# Designing a minibinder against acylphosphatase

Target, acylphosphatase: MSDDERATSDDGRVRAHVHVTGRVQGVFYRASTRDAARERGVDGWVRNLDDGRVEAVFEGPGDAVEAMVEWCETGSPAASVEGVDVASEAPEGITGFEIRR

Starting binder: SLEITEEALKEVKELKEQIKQIKEQVKQGKVSKKLYNKAENIEVSIFDIMKKYNYYSLPNSAKKEFKKLIEEYIELSELLEQQ

Folding the sequences together gives this model.
Amino acid sequence: MSDDERATSDDGRVRAHVHVTGRVQGVFYRASTRDAARERGVDGWVRNLDDGRVEAVFEGPGDAVEAMVEWCETGSPAASVEGVDVASEAPEGITGFEIRR
Amino acid sequence: SLEITEEALKEVKELKEQIKQIKEQVKQGKVSKKLYNKAENIEVSIFDIMKKYNYYSLPNSAKKEFKKLIEEYIELSELLEQQ
Repeated sequence: MSDDERATSDDGRVRAHVHVTGRVQGVFYRASTRDAARERGVDGWVRNLDDGRVEAVFEGPGDAVEAMVEWCETGSPAASVEGVDVASEAPEGITGFEIRR
Repeated sequence: SLEITEEALKEVKELKEQIKQIKEQVKQGKVSKKLYNKAENIEVSIFDIMKKYNYYSLPNSAKKEFKKLIEEYIELSELLEQQ
């Protein structure tokens, strides 16, 4: 597999797996994340975790995914974000951005 | 338009009723994962209808009903945190 072939088959996609801590549930964070991601052409999902955190996956162009990770530091207007943990993952080919259970 | 405002208020009323029903179930001790999921969906629905109907362009009377809906949701959210 050539380097050129690998670069074109990736389409420059990256995947970030994010966990957000703070007052981030009950403040419209998930809906705001979905809108922000869709506006930027970022695929993935967002959900509330039972421990009070928000979990998200952003997949798409590197600059767009980085913009979404940066957006998570602020979140929705009512949110009070205390931390954003980011892990890089191999893209999985997810399409669209949705709120999960 | 008047039609858009009427549609918006209908959806507000439906969400207010759903919040009331969840509050009643919580008071009866019937809290479950399914009930939490239902409340989480209401949060998303409120955001969606504010965007769908372009909240800032609505008459002040309709904006007041949205504000009441949001207040009722916040009360529900606080109640659920205490469970």

All structures and binding outcomes here are computed predictions, not measurements.

## Around the target's Q25–R30 segment

Problem: The binder's E43, in helix 2, hydrogen-bonds to the backbone of target V27 and F28 and forms a salt bridge with target R30. Binder K51 pairs with target D35, and binder Y73 rests on target G26. What do E43Q, K51M and Y73V do together?

Solution: They are predicted to weaken binding greatly, and the starting design is kept. No reliable bound pose emerges. Removing the charges from these salt bridges is a plausible cause, but the substitutions cannot be judged separately.

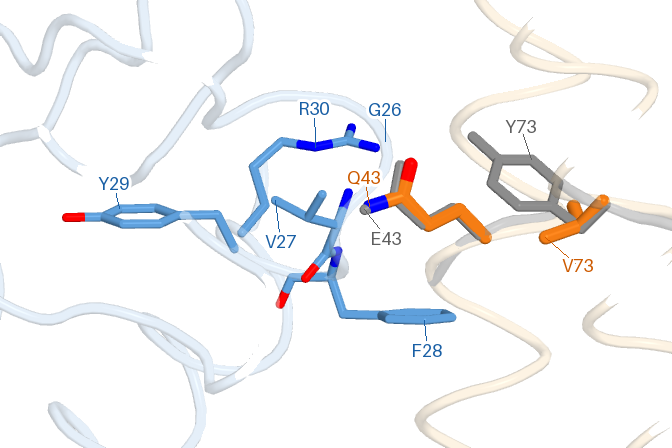
E43Q and Y73V overlaid on the earlier pose near target G26–R30, with old side chains gray, new ones orange and target residues blue. These views use one predicted model apiece and draw its polar contacts as dashes; the text goes by what most predictions agree on, which may be fewer bonds.

Problem: The binder's I70, in helix 3, has no consistent contact with the target. How does I70V fare?

Solution: Predicted binding is essentially unchanged, so the substitution is set aside. V70 touches target F28, but this small hydrophobic contact apparently adds little.

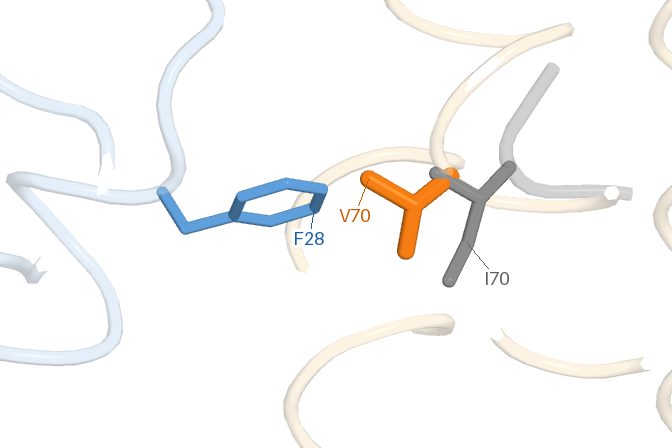
I70V beside target F28.

Problem: The binder's E40 forms a salt bridge with target R30 and a hydrogen bond with target N48. E43 binds the target's loop backbone, and Y73 meets target G26. What follows from E40W, E43L and Y73Q?

Solution: The variant is predicted to weaken binding sharply and is dropped. Its placement on the target is uncertain. Neither tryptophan nor leucine can stand in for a carboxylate, so target R30 probably loses its acidic partners.

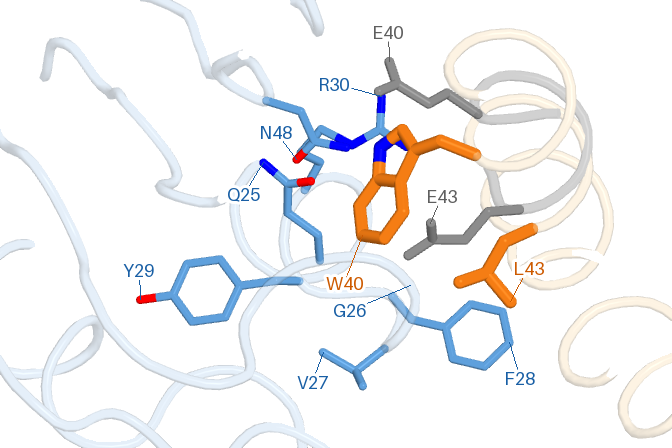
E43L and E40W overlaid on the earlier pose near target Q25–R30 and N48.

Problem: The binder's S77, in helix 3, only grazes target G26. What is the effect of S77H?

Solution: This substitution is predicted to strengthen binding greatly, and the variant becomes the best design so far. H77 lies against target Q25 and G26 and hydrogen-bonds to the Q25 backbone. Histidine's longer reach and polar ring seem to suit a stretch of loop that serine hardly reaches.

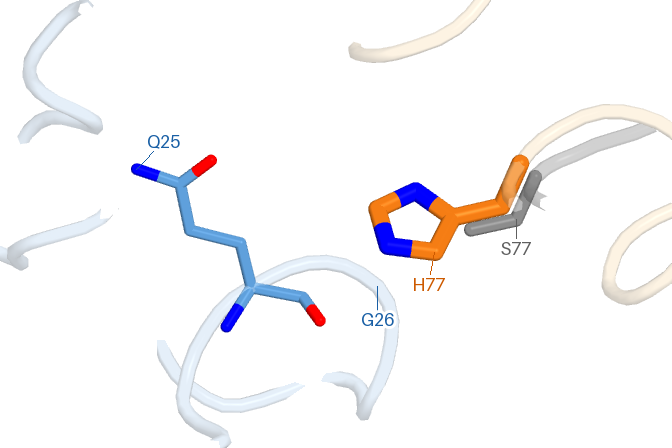
S77H beside target Q25 and G26.

## Target F28 and its neighbors

Problem: The binder's F47 lies across target F28, A31, S32 and D35. In helix 3, I70 now brushes target F28, while I74 makes no lasting contact. What happens with F47H, I70V and I74F?

Solution: The combination is predicted to strengthen binding, and all three substitutions join H77 in the best design so far. H47 leaves target F28, stays against A31 and S32, and hydrogen-bonds to D35. Binder V70 and F74 both meet F28. Better burial of that ring may help, although this variant does not show which change matters.

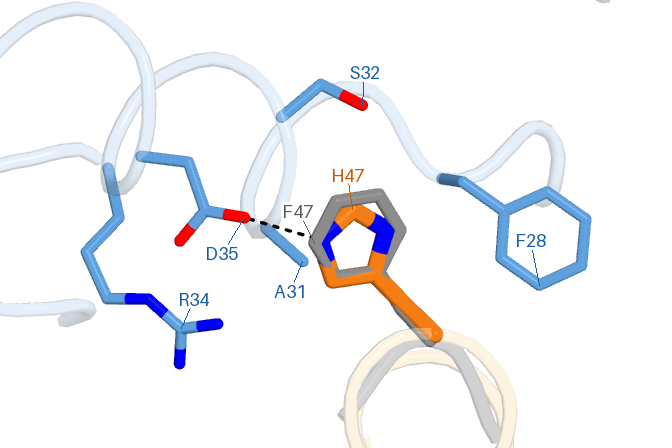
F47H near target F28, A31, S32 and D35.

Problem: Binder E40 and E43 both pair with target R30, and Y73 sits against target G26. How does the design respond to E40L, E43Q and Y73A?

Solution: Binding is predicted to weaken severely, with no dependable pose, so the variant is discarded. Glutamine keeps roughly the shape of glutamate but lacks its charge, and leucine offers no polar group. The lost acids are again likely contributors.

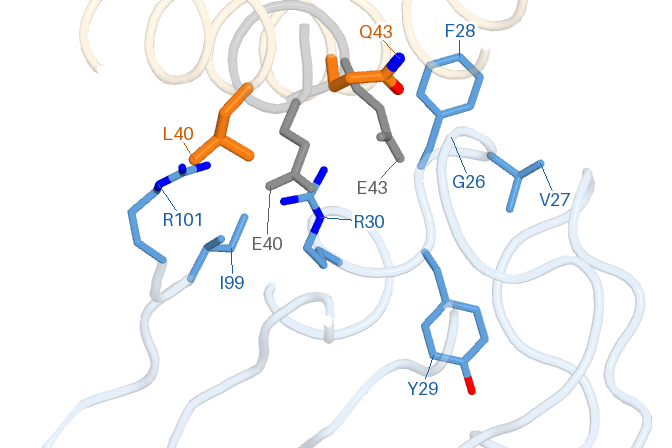
E43Q and E40L near target G26–R30, I99 and R101.

Problem: Binder E43 contacts target G26 and F28, the V27 and F28 backbone, and the charge of R30. What does E43K do alone?

Solution: It is predicted to weaken binding drastically, and E43 stays. The model finds no convincing complex. Lysine cannot accept hydrogen bonds from backbone NH groups and would bring a positive charge next to target R30. A need for a carboxylate here would fit every replacement tried so far.

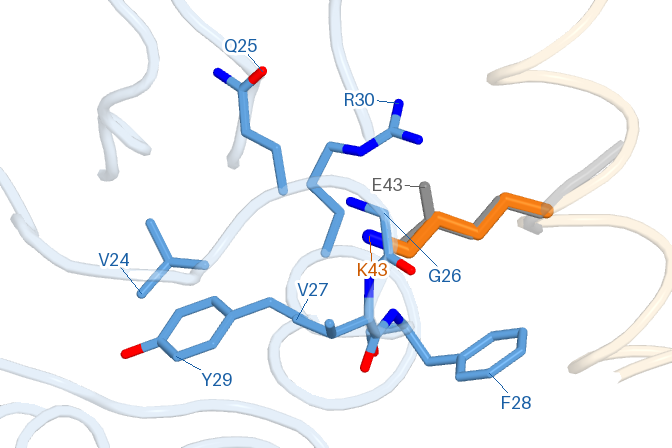
E43K overlaid on the earlier pose near target V24–R30.

Problem: Binder D48 and K51 form salt bridges with target R34 and D35, respectively, and binder F74 touches target F28. What comes of D48Y, K51Y and F74M?

Solution: This set is predicted to weaken binding greatly and is not kept. No trustworthy pose remains, even with E40 and E43 present. Lost charge pairing, crowding by the tyrosines or the missing ring at position 74 could each contribute.

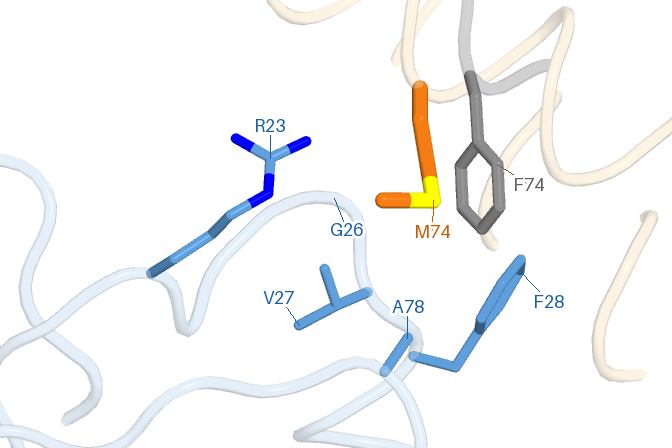
F74M near target G26, V27, F28 and A78.

## Target R101 and the rest of the helix 2 contact

Problem: Binder N41, in helix 2, and Y56, in a loop, make no regular target contacts, while F74 rests on target F28. What do N41D, Y56E and F74Y bring?

Solution: Together they are predicted to strengthen binding, and all are carried into the best design so far. D41 forms a salt bridge with target R101, Y74 keeps the contact with F28, and E56 stays clear of the target. The new charge pair is an appealing explanation, but its share is not isolated.

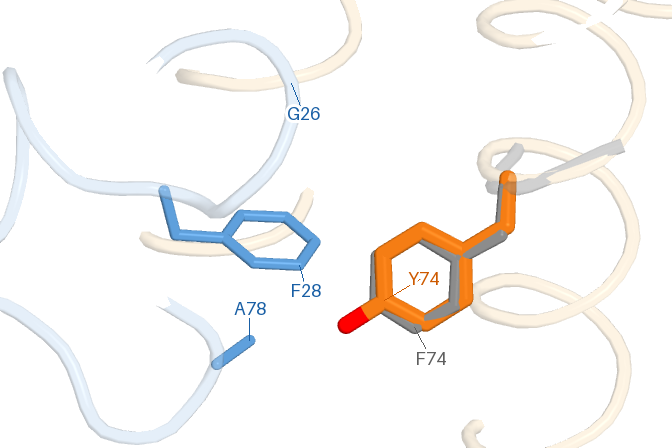
F74Y near target G26, F28 and A78.

Problem: Binder E43 now hydrogen-bonds to the backbone of target G26 as well as V27 and F28. Binder V44 touches target I99, and H77 binds target Q25. How do E43F, V44Y and H77S affect the design?

Solution: They are predicted to weaken binding heavily and are rejected. The binder's position becomes uncertain. Phenylalanine cannot supply the polar contacts of E43, serine reverses an earlier gain, and tyrosine may be too bulky beside target I99.

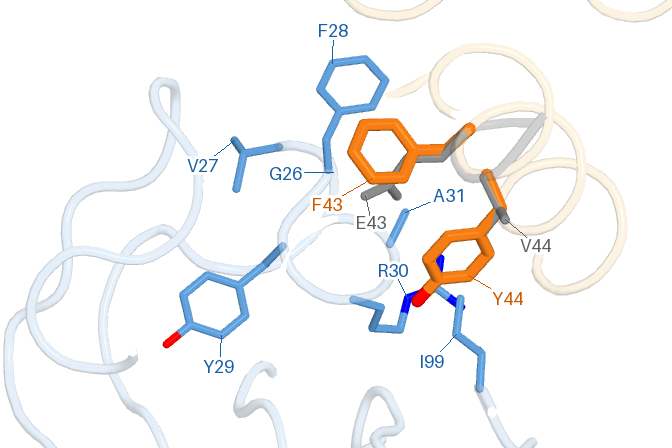
E43F and V44Y overlaid on the earlier pose near target G26–A31 and I99.

Problem: The binder's N37, in helix 2, lies against target R101 and hydrogen-bonds to it. What does N37E change?

Solution: Predicted binding holds about level, and N37 is retained. E37 makes a salt bridge with target R101, but binder E43 loses its hydrogen bonds to the backbone of target G26 and V27. The gain and loss may cancel, or R101 may have little use for an acid beyond binder E40 and D41.

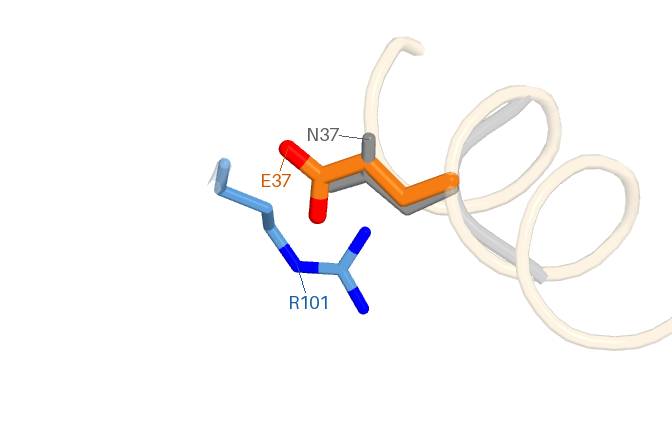
N37E beside target R101.

Problem: Binder H47 hydrogen-bonds to target D35, D48 pairs with target R34, and Y73 contacts target G26. What is the result of H47L, D48W and Y73H?

Solution: Much weaker binding is predicted, so the best design so far stands. No bound arrangement is modelled with confidence. As in the variant containing D48Y, a large aromatic replaces the acid facing target R34. That makes position 48 a suspect, though both variants include other changes.

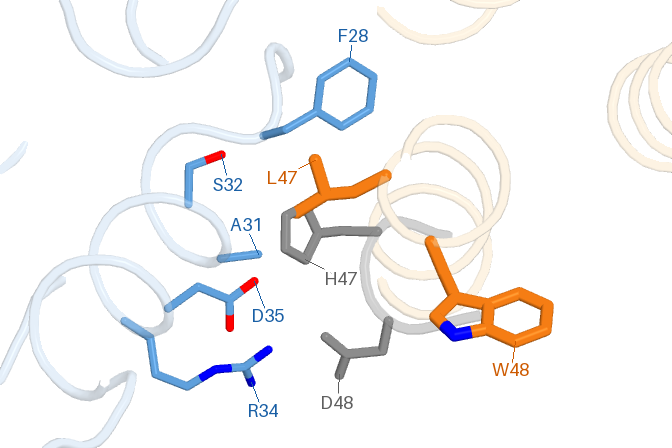
H47L and D48W near target F28, A31, S32, R34 and D35.

Problem: The binder's S45 belongs to helix 2 but has no persistent target contact. How does S45Q perform?

Solution: It makes no real difference to predicted binding and is not adopted. Q45 does not engage the target either, so the extra length probably goes unused.

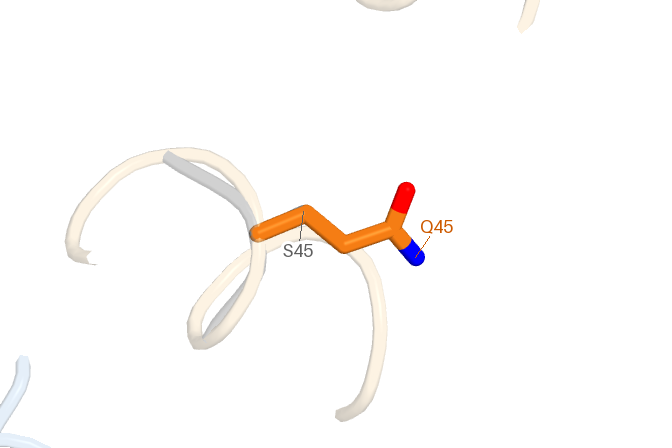
S45Q, with no target residue close enough to be drawn.

Problem: Binder N37 hydrogen-bonds to target R101, E40 links target R30, N48 and R101, and Y74 lies on target F28. What happens with N37K, E40D and Y74I?

Solution: The variant is predicted to weaken binding substantially and is left behind. K37 places a positive charge near target R101. D40 still binds target R30 but loses N48 and R101, and I74 has no stable contact with F28. Repulsion, a shorter acid and a missing ring may all play a part.

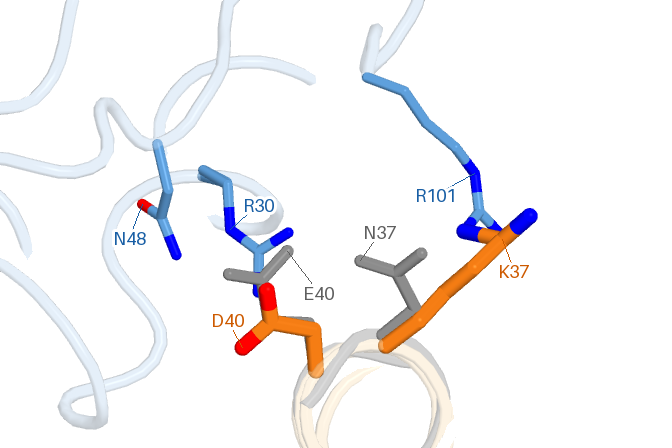
E40D and N37K near target R30, N48 and R101.

## The binder's rings at the interface

Problem: Binder H47 rests on target A31 and S32 and hydrogen-bonds to D35. What does restoring the original residue with H47F do?

Solution: Binding is predicted to stay much the same, and H47 remains. F47 trades the hydrogen bond for contact with target F28 and D35, apparently an even exchange. Since I70V alone also changed little, I74F is the likeliest source of the earlier three-substitution gain, though it is never tested alone.

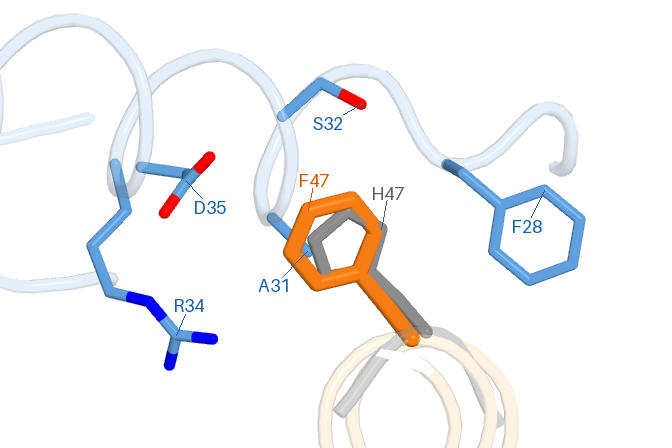
H47F near target F28, A31, S32 and D35.

Problem: The binder's Y73, in helix 3, lies against target G26. What is the effect of Y73T?

Solution: Little changes in predicted binding, and Y73 is kept. T73 loses contact with the target, and binder E43 gives up its hydrogen bond to the backbone of target V27. The tyrosine seems dispensable, which suggests that the large losses in earlier variants altering it stem mainly from their other substitutions.

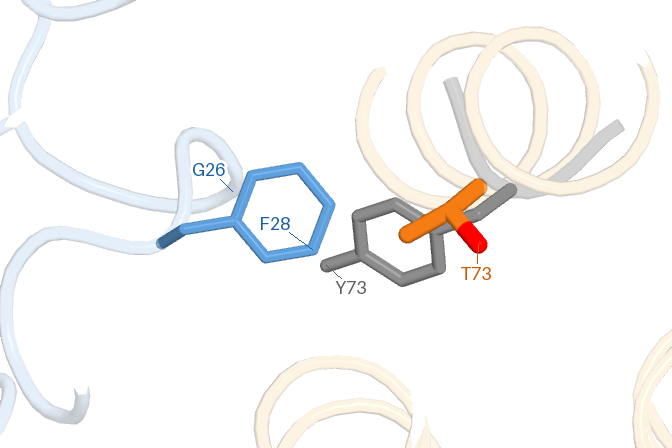
Y73T near target G26 and F28.

## What this target wants from a binder

The best design overall carries N41D, F47H, Y56E, I70V, I74Y and S77H. It has a confidently modelled interface and is predicted to bind much more strongly than the starting binder.

Final design: SLEITEEALKEVKELKEQIKQIKEQVKQGKVSKKLYNKAEDIEVSIHDIMKKYNYESLPNSAKKEFKKLVEEYYELHELLEQQ

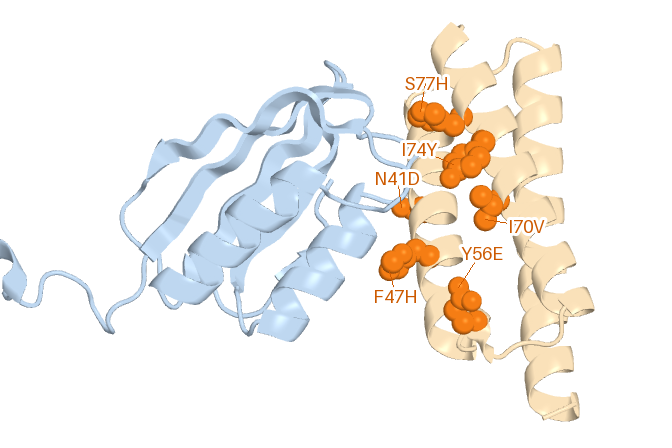
The final complex, with the target pale blue, the binder pale orange and side chains that differ from the start shown as orange spheres.

The predictions favor a binder whose helix 2 presents acids to the target's loop backbone and arginines. Glutamate at binder position 43 has the clearest support: it binds the backbone of target G26–F28 and pairs with R30, and every variant replacing it loses a reliable pose. Binder E40 reaches target R30, N48 and R101, with N37 and D41 also holding R101. Binder D48 and K51 complement target R34 and D35. The evidence for E40, D41, D48 and K51 comes only from combined substitutions.

Around target F28, the models favor hydrophobic cover from binder I46, V70 and a phenylalanine or tyrosine at 74, while binder V44 meets target I99. Histidine at binder position 77, reaching the backbone of target Q25, gives the only gain traced to a single substitution. Binder position 47 accepts histidine or phenylalanine, and positions 45 and 73 tolerate at least some change.

The predictions argue against neutralizing or reversing the charge at binder position 43. More tentatively, they discourage shortening or removing the acid at 40, putting lysine next to target R101, and replacing the charged residues at binder positions 48 and 51 with bulky aromatics.